# Editing a nanobody against SpoVG

The target is a bacterial SpoVG family protein: MNITEVHVRMNARGKLRAFASITIDGWFVVRGLKVIEKVTGDLFVAMPTRDDNGRDICHPVHQQGRAYLTERVLAAYETTARGARDRDRQPTEGAQPQADA

The starting binder is a nanobody of 120 residues: EVQLAESGGGLVEPGGSLRLSCAASGRTSTILSMGWGRQAPGKQRELVATIYFSGVILYVDSVKGRFTISRDNAKNTVYLQMNSLKPEDTAVYYCNARGIDGRGVAKSSWGQGTQVTVSS

Modelled complex:
């Protein structure tokens, strides 16, 4: 099983940092994943859940699969978060000399 | 738990190069990414370079084009090749690993650090 695409949509408020979707083998899309920041600052990738009871609609069945999915989603999240931070964090005078050159 | 051992720091003149290495041991099968942070005196630690086992690599802008992170085939050792070093690169450099715990939380571990000093 290969995750062939990961799409991340940043969320600016609270501990819910982003939503994500994954494409498996170019064939199957899972939407509704969430990147959640714990009170410790550590990150957790939550699976999509049912509206009526909060149970996971789908989930990895073993540790290796969970690690793989988590790694792929977090890598995409960090890439996206860095891009968003750079756009929002336009430096004031003197913060980035390369912008003057 | 994951233990991290850094090496390769030292004193170098501006424009010089250093290569840092970090070996991970312990519960390494849960590692999602490895990387390097640095802390200069009076500043907070900042992540400098990260390599995910998927192959994604991230750098902070101040080191892009000068620093290269890589991983050997064993996947438990990462390197930071630092070229064109500047005095502002002076800091303690810490190895970082992010690993998934039993609850699925991606937790960071840090090494004890290695000093890099860039001065004439």
């Amino acid at each position: 099983m290969n995750i062939t695409e990961v799409h991340v949509r940043m969320n600016a408020r609270g501990k819910l940092r982003a939503f994500a979707s994954i494409t498996i083998d170019g064939w199957f899309v899972v939407r509704g994943l969430k990147v959640i920041e714990k009170v410790t600052g550590d990150l957790f990738v939550a699976m999509p859940t049912r509206d009526d009871n909060g149970r996971d609609i789908c989930h990895p069945v073993h540790q290796q699969g969970r690690a793989y999915l988590t790694e792929r989603v977090l890598a995409a999240y960090e890439t996206t978060a860095r891009g968003a931070r750079d756009r929002d964090r336009q430096p004031t005078e003197g913060a980035q000399p390369q912008a003057d050159a | 738990e994951v233990q991290l051992a850094e090496s390769g720091g030292g004193l170098v003149e501006p424009g010089g190069s250093l290569r840092l290495s970090c070996a991970a041991s312990g519960r390494t099968s849960t590692i999602l990414s490895m990387g390097w942070g640095r802390q200069a005196p009076g500043k907070q630690r900042e992540l400098v370079a990260t390599i995910y086992f998927s192959g994604v690599i991230l750098y902070v802008d101040s080191v892009k084009g000068r620093f290269t992170i890589s991983r050997d085939n064993a996947k438990n050792t990462v390197y930071l090749q630092m070229n064109s070093l500047k005095p502002e690169d002076t800091a303690v450099y810490y190895c970082n690993a992010r690993g998934i715990d039993g609850r699925g939380v991606a937790k960071s571990s840090w090494g004890q650090g290695t000093q890099v000093t860039v001065s004439s």

The site has a helical face, running through target R66, A67, T70, E71, L74, A75, E78 and R82, and a strand patch around target K38, D42 and L43. The binder's CDR1 and CDR2 loops meet the helical face, while CDR3 reaches both regions. Numbering is sequential along each chain and follows no antibody scheme.

Every structure and binding outcome here is computed, and none is measured. Each trial edits the binder and is compared with the template, the best design so far.

## Trial 1: Y52F/I100L

Is the Y52F/I100L variant worse at binding than the template?

Prediction: No, it is far better, and it becomes the template.

In CDR2, F52 keeps the tyrosine's contacts with target E71, L74 and A75 and adds E78. Shedding the hydroxyl may let the ring sit more snugly against the helix. In CDR3, L100 covers target R66, A67 and T70 just as isoleucine does, while binder T30 gains contact with target Q63 and A67. Neither edit can claim the gain alone.

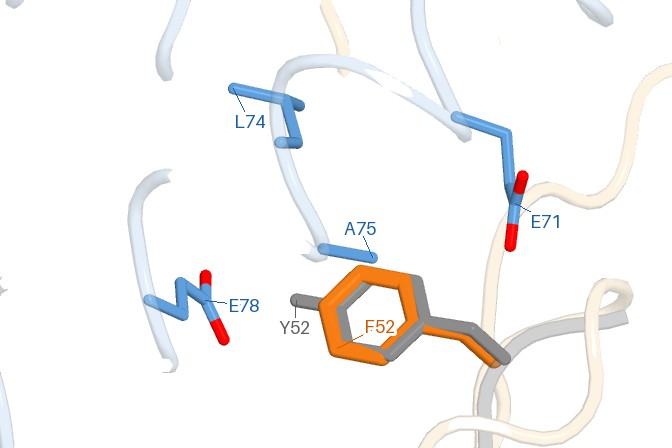
Y52F beside target E71, L74, A75 and E78, with the old side chain gray, the new one orange and target residues blue. Here and below, any dashes link polar atoms that lie close in one sampled model; the description keeps to bonds found in a majority of the models.

## Trial 2: F53R/R103S

Is F53R/R103S expected to enhance or reduce affinity?

Prediction: Enhance it, so both edits join the template.

Like phenylalanine, R53 in CDR2 rests against target E71 and hydrogen-bonds to it through the backbone. CDR3 position 103 only grazes target F44 either way. Binder S108 gains a backbone hydrogen bond to target D42, which may help, while T30 loses target A67. The edited residues' own contacts do not explain the improvement.

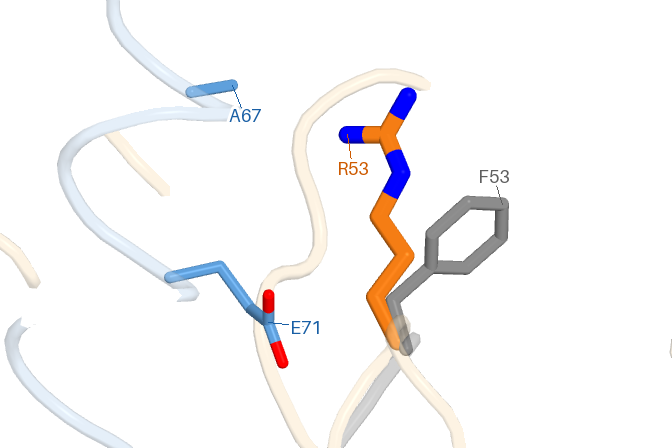
F53R with target A67 and E71.

## Trial 3: T30S/L32F/S54P/L58R

Keep, cut or indifferent on T30S/L32F/S54P/L58R?

Prediction: Cut; binding is much worse.

No reliable pose emerges. In the template, CDR1 residues T30 and L32 touch target Q63 and the A67, T70 and E71 patch, respectively. In CDR2, S54 hydrogen-bonds to target E71, and L58 lies against E78 and T79. Proline has neither serine's hydroxyl nor its backbone NH, a plausible cost, but any of the four edits could contribute.

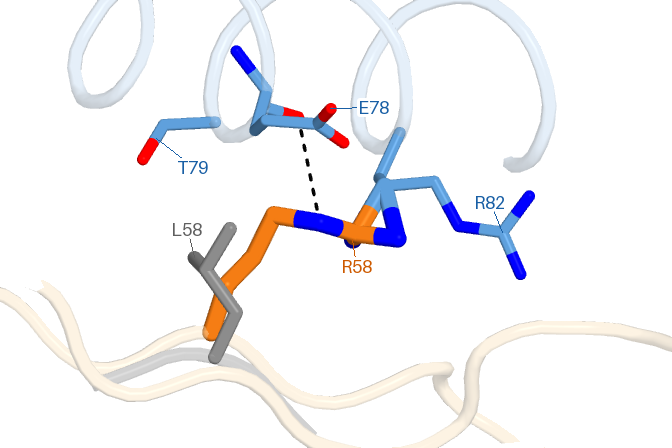
L58R with target E78, T79 and R82.

## Trial 4: T30S/A106P

Does the T30S/A106P variant bind worse than the template?

Prediction: Yes, far worse.

The variant cannot be placed with confidence. In the template, CDR3 residue A106 forms a backbone-to-backbone hydrogen bond with target L43. Proline restricts the backbone and cannot donate such a bond, so it may disrupt this strand pairing. T30S also removes a methyl group beside target Q63.

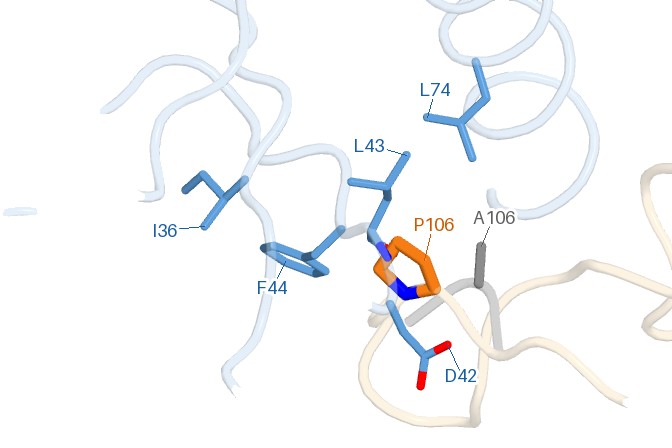
A106P, laid onto the template's pose, with target I36, D42, L43, F44 and L74.

## Trial 5: L32D/R53L/Y59W/V105N

Should L32D/R53L/Y59W/V105N raise or lower affinity?

Prediction: Lower it sharply.

The pose is uncertain, so the old contacts are the only guide. L32D would put a negative charge beside target E71, and V105N a polar amide where CDR3 leans on target K38 and D42. Both could be costly. Binder R53 and Y59 bond to target E71 and R82 through the backbone, leaving their side chains' roles less clear.

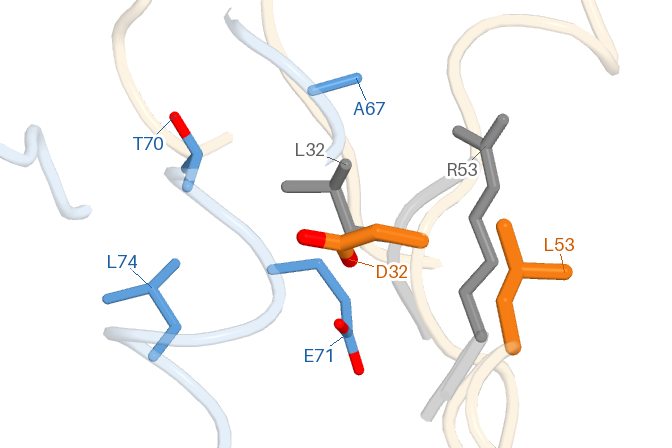
L32D and R53L, laid onto the template's pose, with target A67, T70, E71 and L74.

## Trial 6: R53L/S54K

What is the call on R53L/S54K: keep, cut or indifferent?

Prediction: Cut; binding falls steeply.

L53 preserves the contacts with target E71. K54 lies against target Y68 and E71 and keeps its backbone bond, but serine's side-chain hydrogen bond is gone. Binder L58 now touches target R82, whose salt bridge with binder D61 disappears. A short hydroxyl seems to suit E71 better than a long lysine, despite the opposite charges.

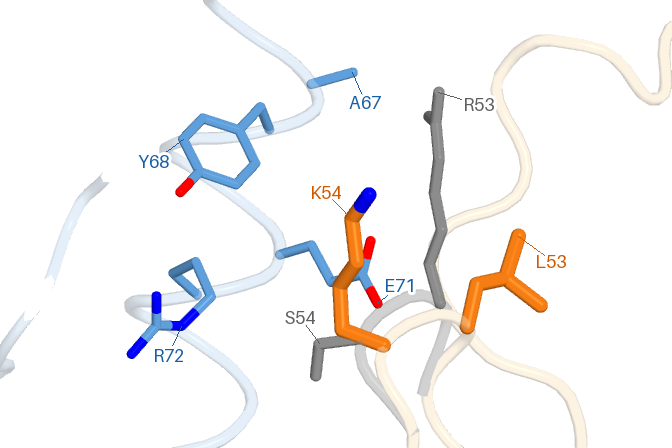
S54K and R53L with target A67, Y68, E71 and R72.

## Trial 7: R53F/L100V

Is R53F/L100V a weaker binder than the template?

Prediction: Yes, it is weaker.

F53 still meets target E71, and V100 still meets R66, A67 and T70, but binder S108 loses its backbone bond to target D42. The shorter valine may fill its patch less well, although the return to phenylalanine could also matter.

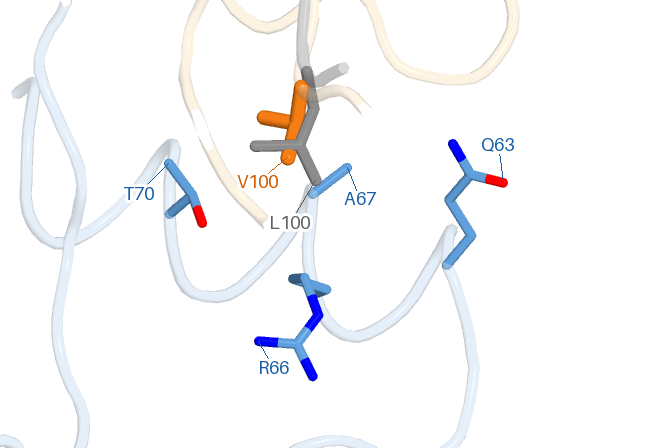
L100V with target Q63, R66, A67 and T70.

## Trial 8: F52N/V105H

Is F52N/V105H likely to be affinity-enhancing or affinity-reducing?

Prediction: Strongly reducing.

No dependable pose is found. Asparagine is probably too small and polar to replace the ring spanning target E71, L74, A75 and E78. Histidine also brings a polar ring where V105 fits against target K38 and D42, so both regions of the site may suffer.

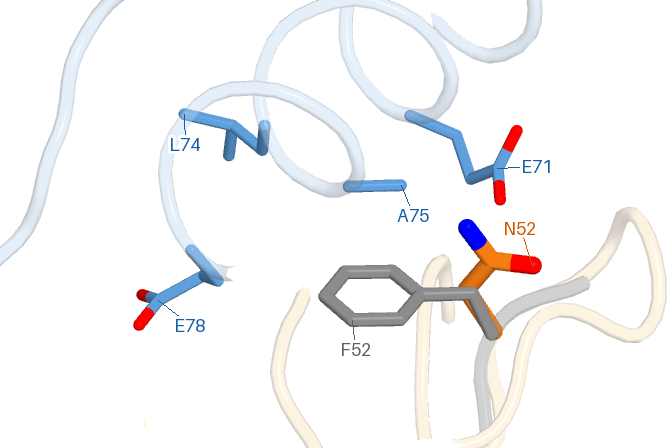
F52N, laid onto the template's pose, with target E71, L74, A75 and E78.

## Trial 9: T30E/F52M

Is T30E/F52M one to keep, to cut or to shrug at?

Prediction: Cut; binding is far weaker.

E30 only brushes target Q63, and M52 retains just A75 from the ring's footprint. Nearby, binder S54 loses its side-chain bond to target E71, V56 loses A75 and L58 loses T79. A new salt bridge from binder K107 to target D42 does not compensate. Hydrophobicity alone seems insufficient at position 52.

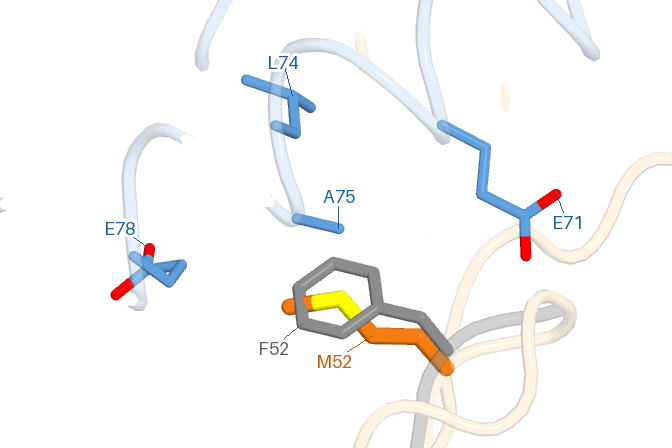
F52M with target E71, L74, A75 and E78.

## Trial 10: L32N/Y59N

Does L32N/Y59N leave binding worse than the template's?

Prediction: Yes, much worse.

The complex has no trustworthy pose. As with aspartate, a polar group at 32 may be poorly suited to target A67 and the carbon atoms of T70 and E71. Y59N also removes a ring from the residue whose backbone bonds to target R82, so the cause remains open.

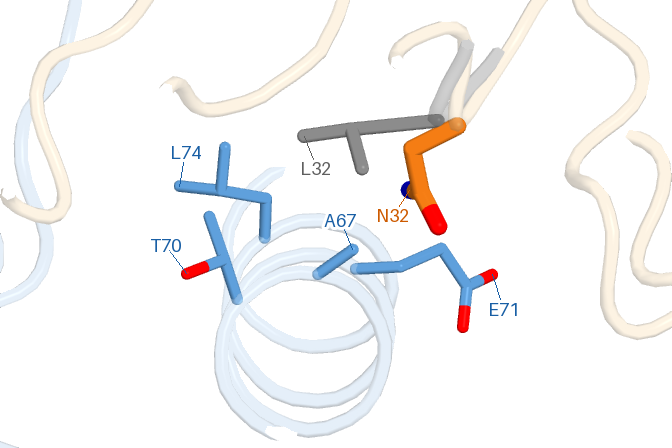
L32N, laid onto the template's pose, with target A67, T70, E71 and L74.

## Trial 11: L32T/A106R

Would L32T/A106R enhance affinity or reduce it?

Prediction: Reduce it greatly.

Again the placement is unreliable. Threonine brings a hydroxyl to the patch around target A67. Arginine could in principle keep the backbone bond to target L43, but its long, charged side chain may not fit where alanine sits.

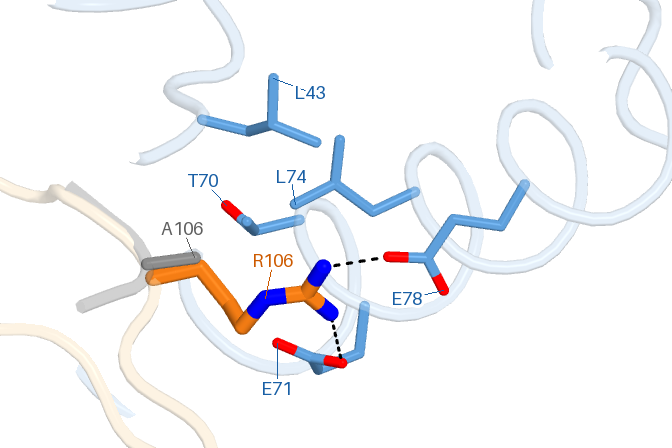
A106R with target L43, T70, E71, L74 and E78.

## Trial 12: L32V/R53V/L58F/V105T

Keep, cut or indifferent on L32V/R53V/L58F/V105T?

Prediction: Indifferent; binding is about level, and the template stays.

V32 and V53 preserve their predecessors' contacts. F58 extends to target R82, T105 keeps D42 but loses K38, and binder T30 regains target A67. Binder D61 loses both its salt bridge with target R82 and its unfavorable closeness to D86. Gains and losses may cancel.

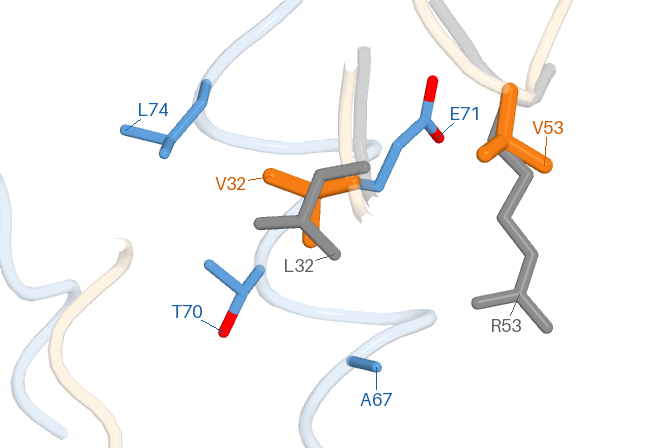
L32V and R53V with target A67, T70, E71 and L74.

## Trial 13: L32I/F52Y

Is the L32I/F52Y variant worse at binding than the template?

Prediction: Yes, worse.

I32 keeps target A67 and E71 but loses T70. Y52 gives up target E78, and binder R53 loses its backbone bond to E71. Even these conservative swaps appear to loosen the fit along the helix.

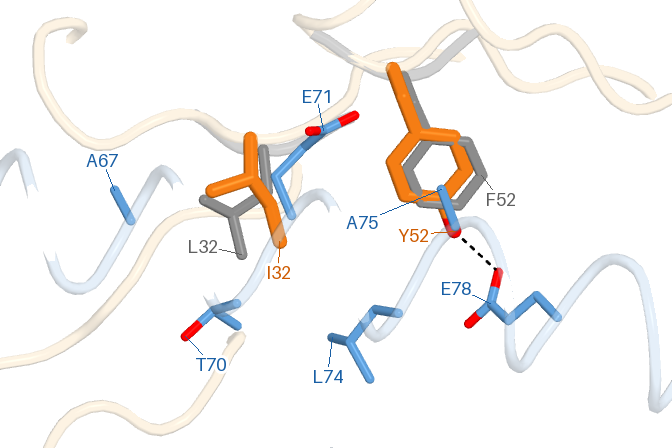
F52Y and L32I with target A67, T70, E71, L74, A75 and E78.

## Trial 14: F52Y/V105T

Is F52Y/V105T expected to strengthen or weaken binding?

Prediction: Weaken it considerably.

Y52 again lacks the contact with target E78. T105 stays against target D42 and replaces packing on K38 with a hydrogen bond. Since T105 also appears in the level result of trial 12, suspicion falls on the tyrosine, though it is never tested alone.

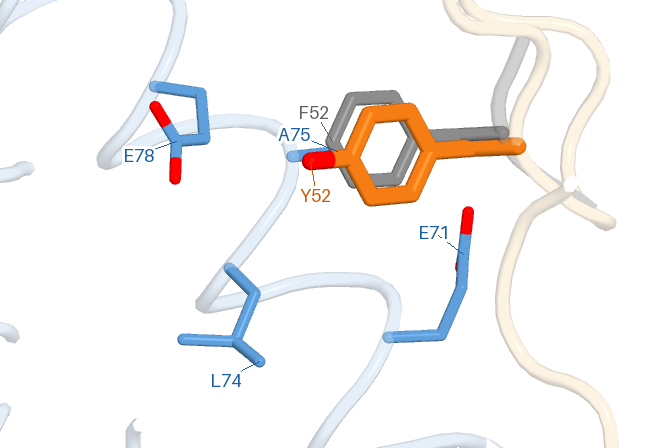
F52Y with target E71, L74, A75 and E78.

## Trial 15: L32V/R53V/I57K/G99A

What is the call on L32V/R53V/I57K/G99A: keep, cut or indifferent?

Prediction: Keep; binding improves, and this becomes the template.

V32 still covers target A67, T70 and E71, and V53 retains its packing and backbone bond at E71. Position 57 in CDR2 and position 99 in CDR3 make no lasting target contact before or after. The contacts therefore leave the gain unexplained. Alanine might steady CDR3 by replacing a flexible glycine, but that is conjecture.

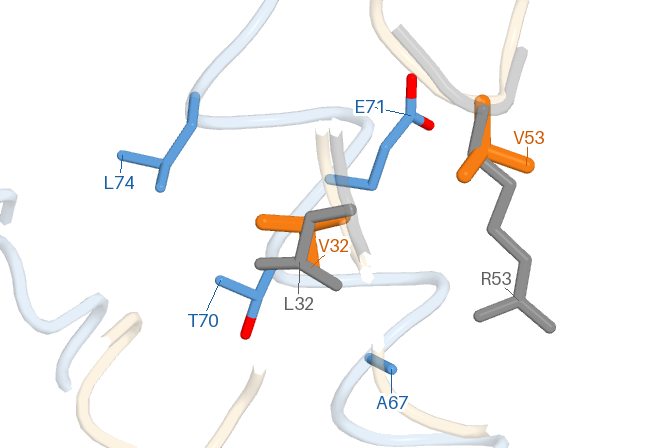
L32V and R53V with target A67, T70, E71 and L74.

## Trial 16: L100V/G104V

Does L100V/G104V bind less well than the template?

Prediction: Yes, far less well.

No convincing pose remains. V100 shortens the side chain facing target R66, A67 and T70, although it retains those contacts in trial 7. G104 in CDR3 only skims target F44 and R66, and a branched valine there may crowd them or prevent a bend that glycine allows.

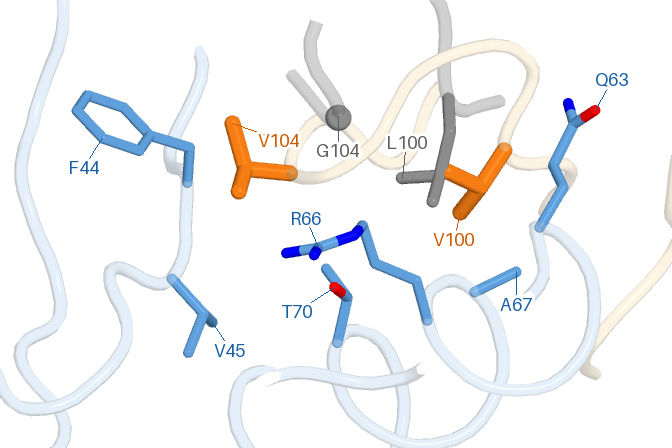
L100V and G104V with target F44, V45, Q63, R66, A67 and T70.

## Trial 17: V32A/S54W/L100M/V105Y

Should V32A/S54W/L100M/V105Y raise or lower affinity?

Prediction: Lower it markedly.

The binder shifts. A32 scarcely reaches target A67, and W54 trades the hydrogen bonds to E71 for contact with Q64 and A67. M100 and Y105 keep their partners, which at 105 now include target F44 in the template too. Binder F52 loses target L74 and A75, and T30 loses Q63. Binder L47 and T50 meet the helix, while R45 approaches the like-charged target R82. Too little bulk at 32 and too much at 54 may unseat the loops.

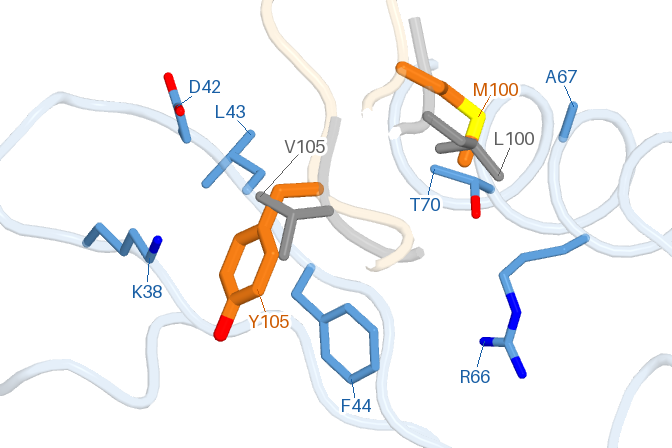
L100M and V105Y with target K38, D42, L43, F44, R66, A67 and T70.

## Trial 18: S29G/F52L/L58T/Y59L

Is S29G/F52L/L58T/Y59L one to keep, to cut or to shrug at?

Prediction: Cut; binding is much poorer.

The pose is unresolved. In this template, S29 in CDR1 only grazes target Q64 and A67, as Y59 does R82. The likelier costs are losing the F52 ring and shrinking L58 against target E78 and T79.

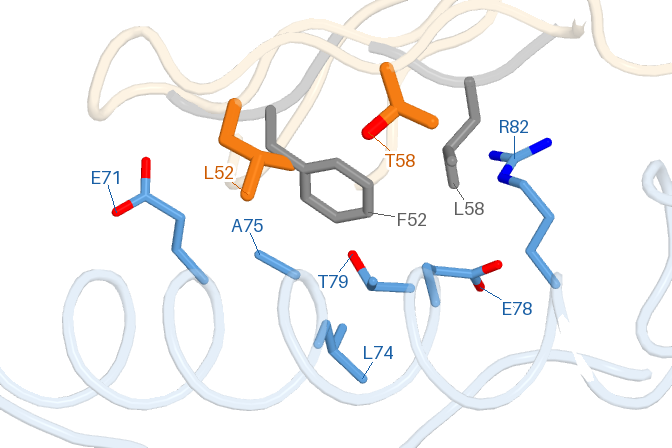
F52L and L58T with target E71, L74, A75, E78, T79 and R82.

## What this target wants from a binder

The best design comes from trial 15: EVQLAESGGGLVEPGGSLRLSCAASGRTSTIVSMGWGRQAPGKQRELVATIFVSGVKLYVDSVKGRFTISRDNAKNTVYLQMNSLKPEDTAVYYCNARALDGSGVAKSSWGQGTQVTVSS

It differs from the start by L32V/Y52F/F53V/I57K/G99A/I100L/R103S. It has a confidently modelled interface and is predicted to bind far better.

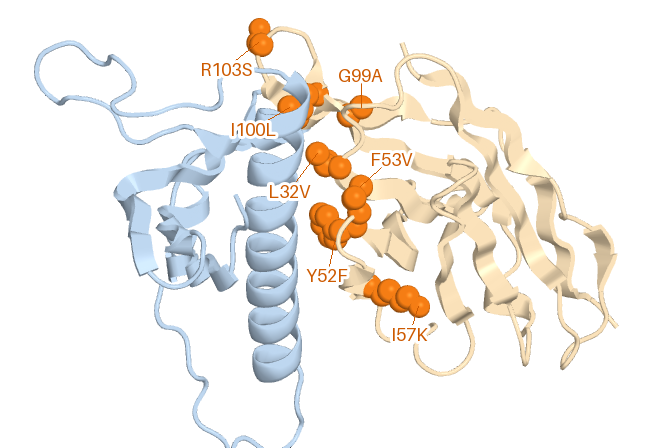
The whole final complex, with the target pale blue, the binder pale orange and side chains that differ from the start as orange spheres.

Along the helical face, the predictions favor nonpolar binder side chains of the right shape: phenylalanine at 52 across target E71, L74, A75 and E78, valine or leucine at 32 against A67, T70 and E71, and leucine at 100 against R66, A67 and T70. Binder V56 and L58 extend that surface to target T79.

They also favor keeping the polar anchors. Target E71 takes hydrogen bonds from the small S54 and from the backbone at 53, where both valine and arginine appear in improved designs. Binder R98 forms a salt bridge with target E78, and D61 with R82 and R89, though neither position is edited. At the strands, the favored arrangement is a compact V105 against target K38, D42 and F44, with backbone bonds from A106 to target L43 and from S108 to D42.

The predictions argue against polar residues at 32, replacing phenylalanine at 52, proline or large side chains at 54 and 106, and valine at 100 or 104. Because every trial combines edits, these preferences are inferences from the overall pattern.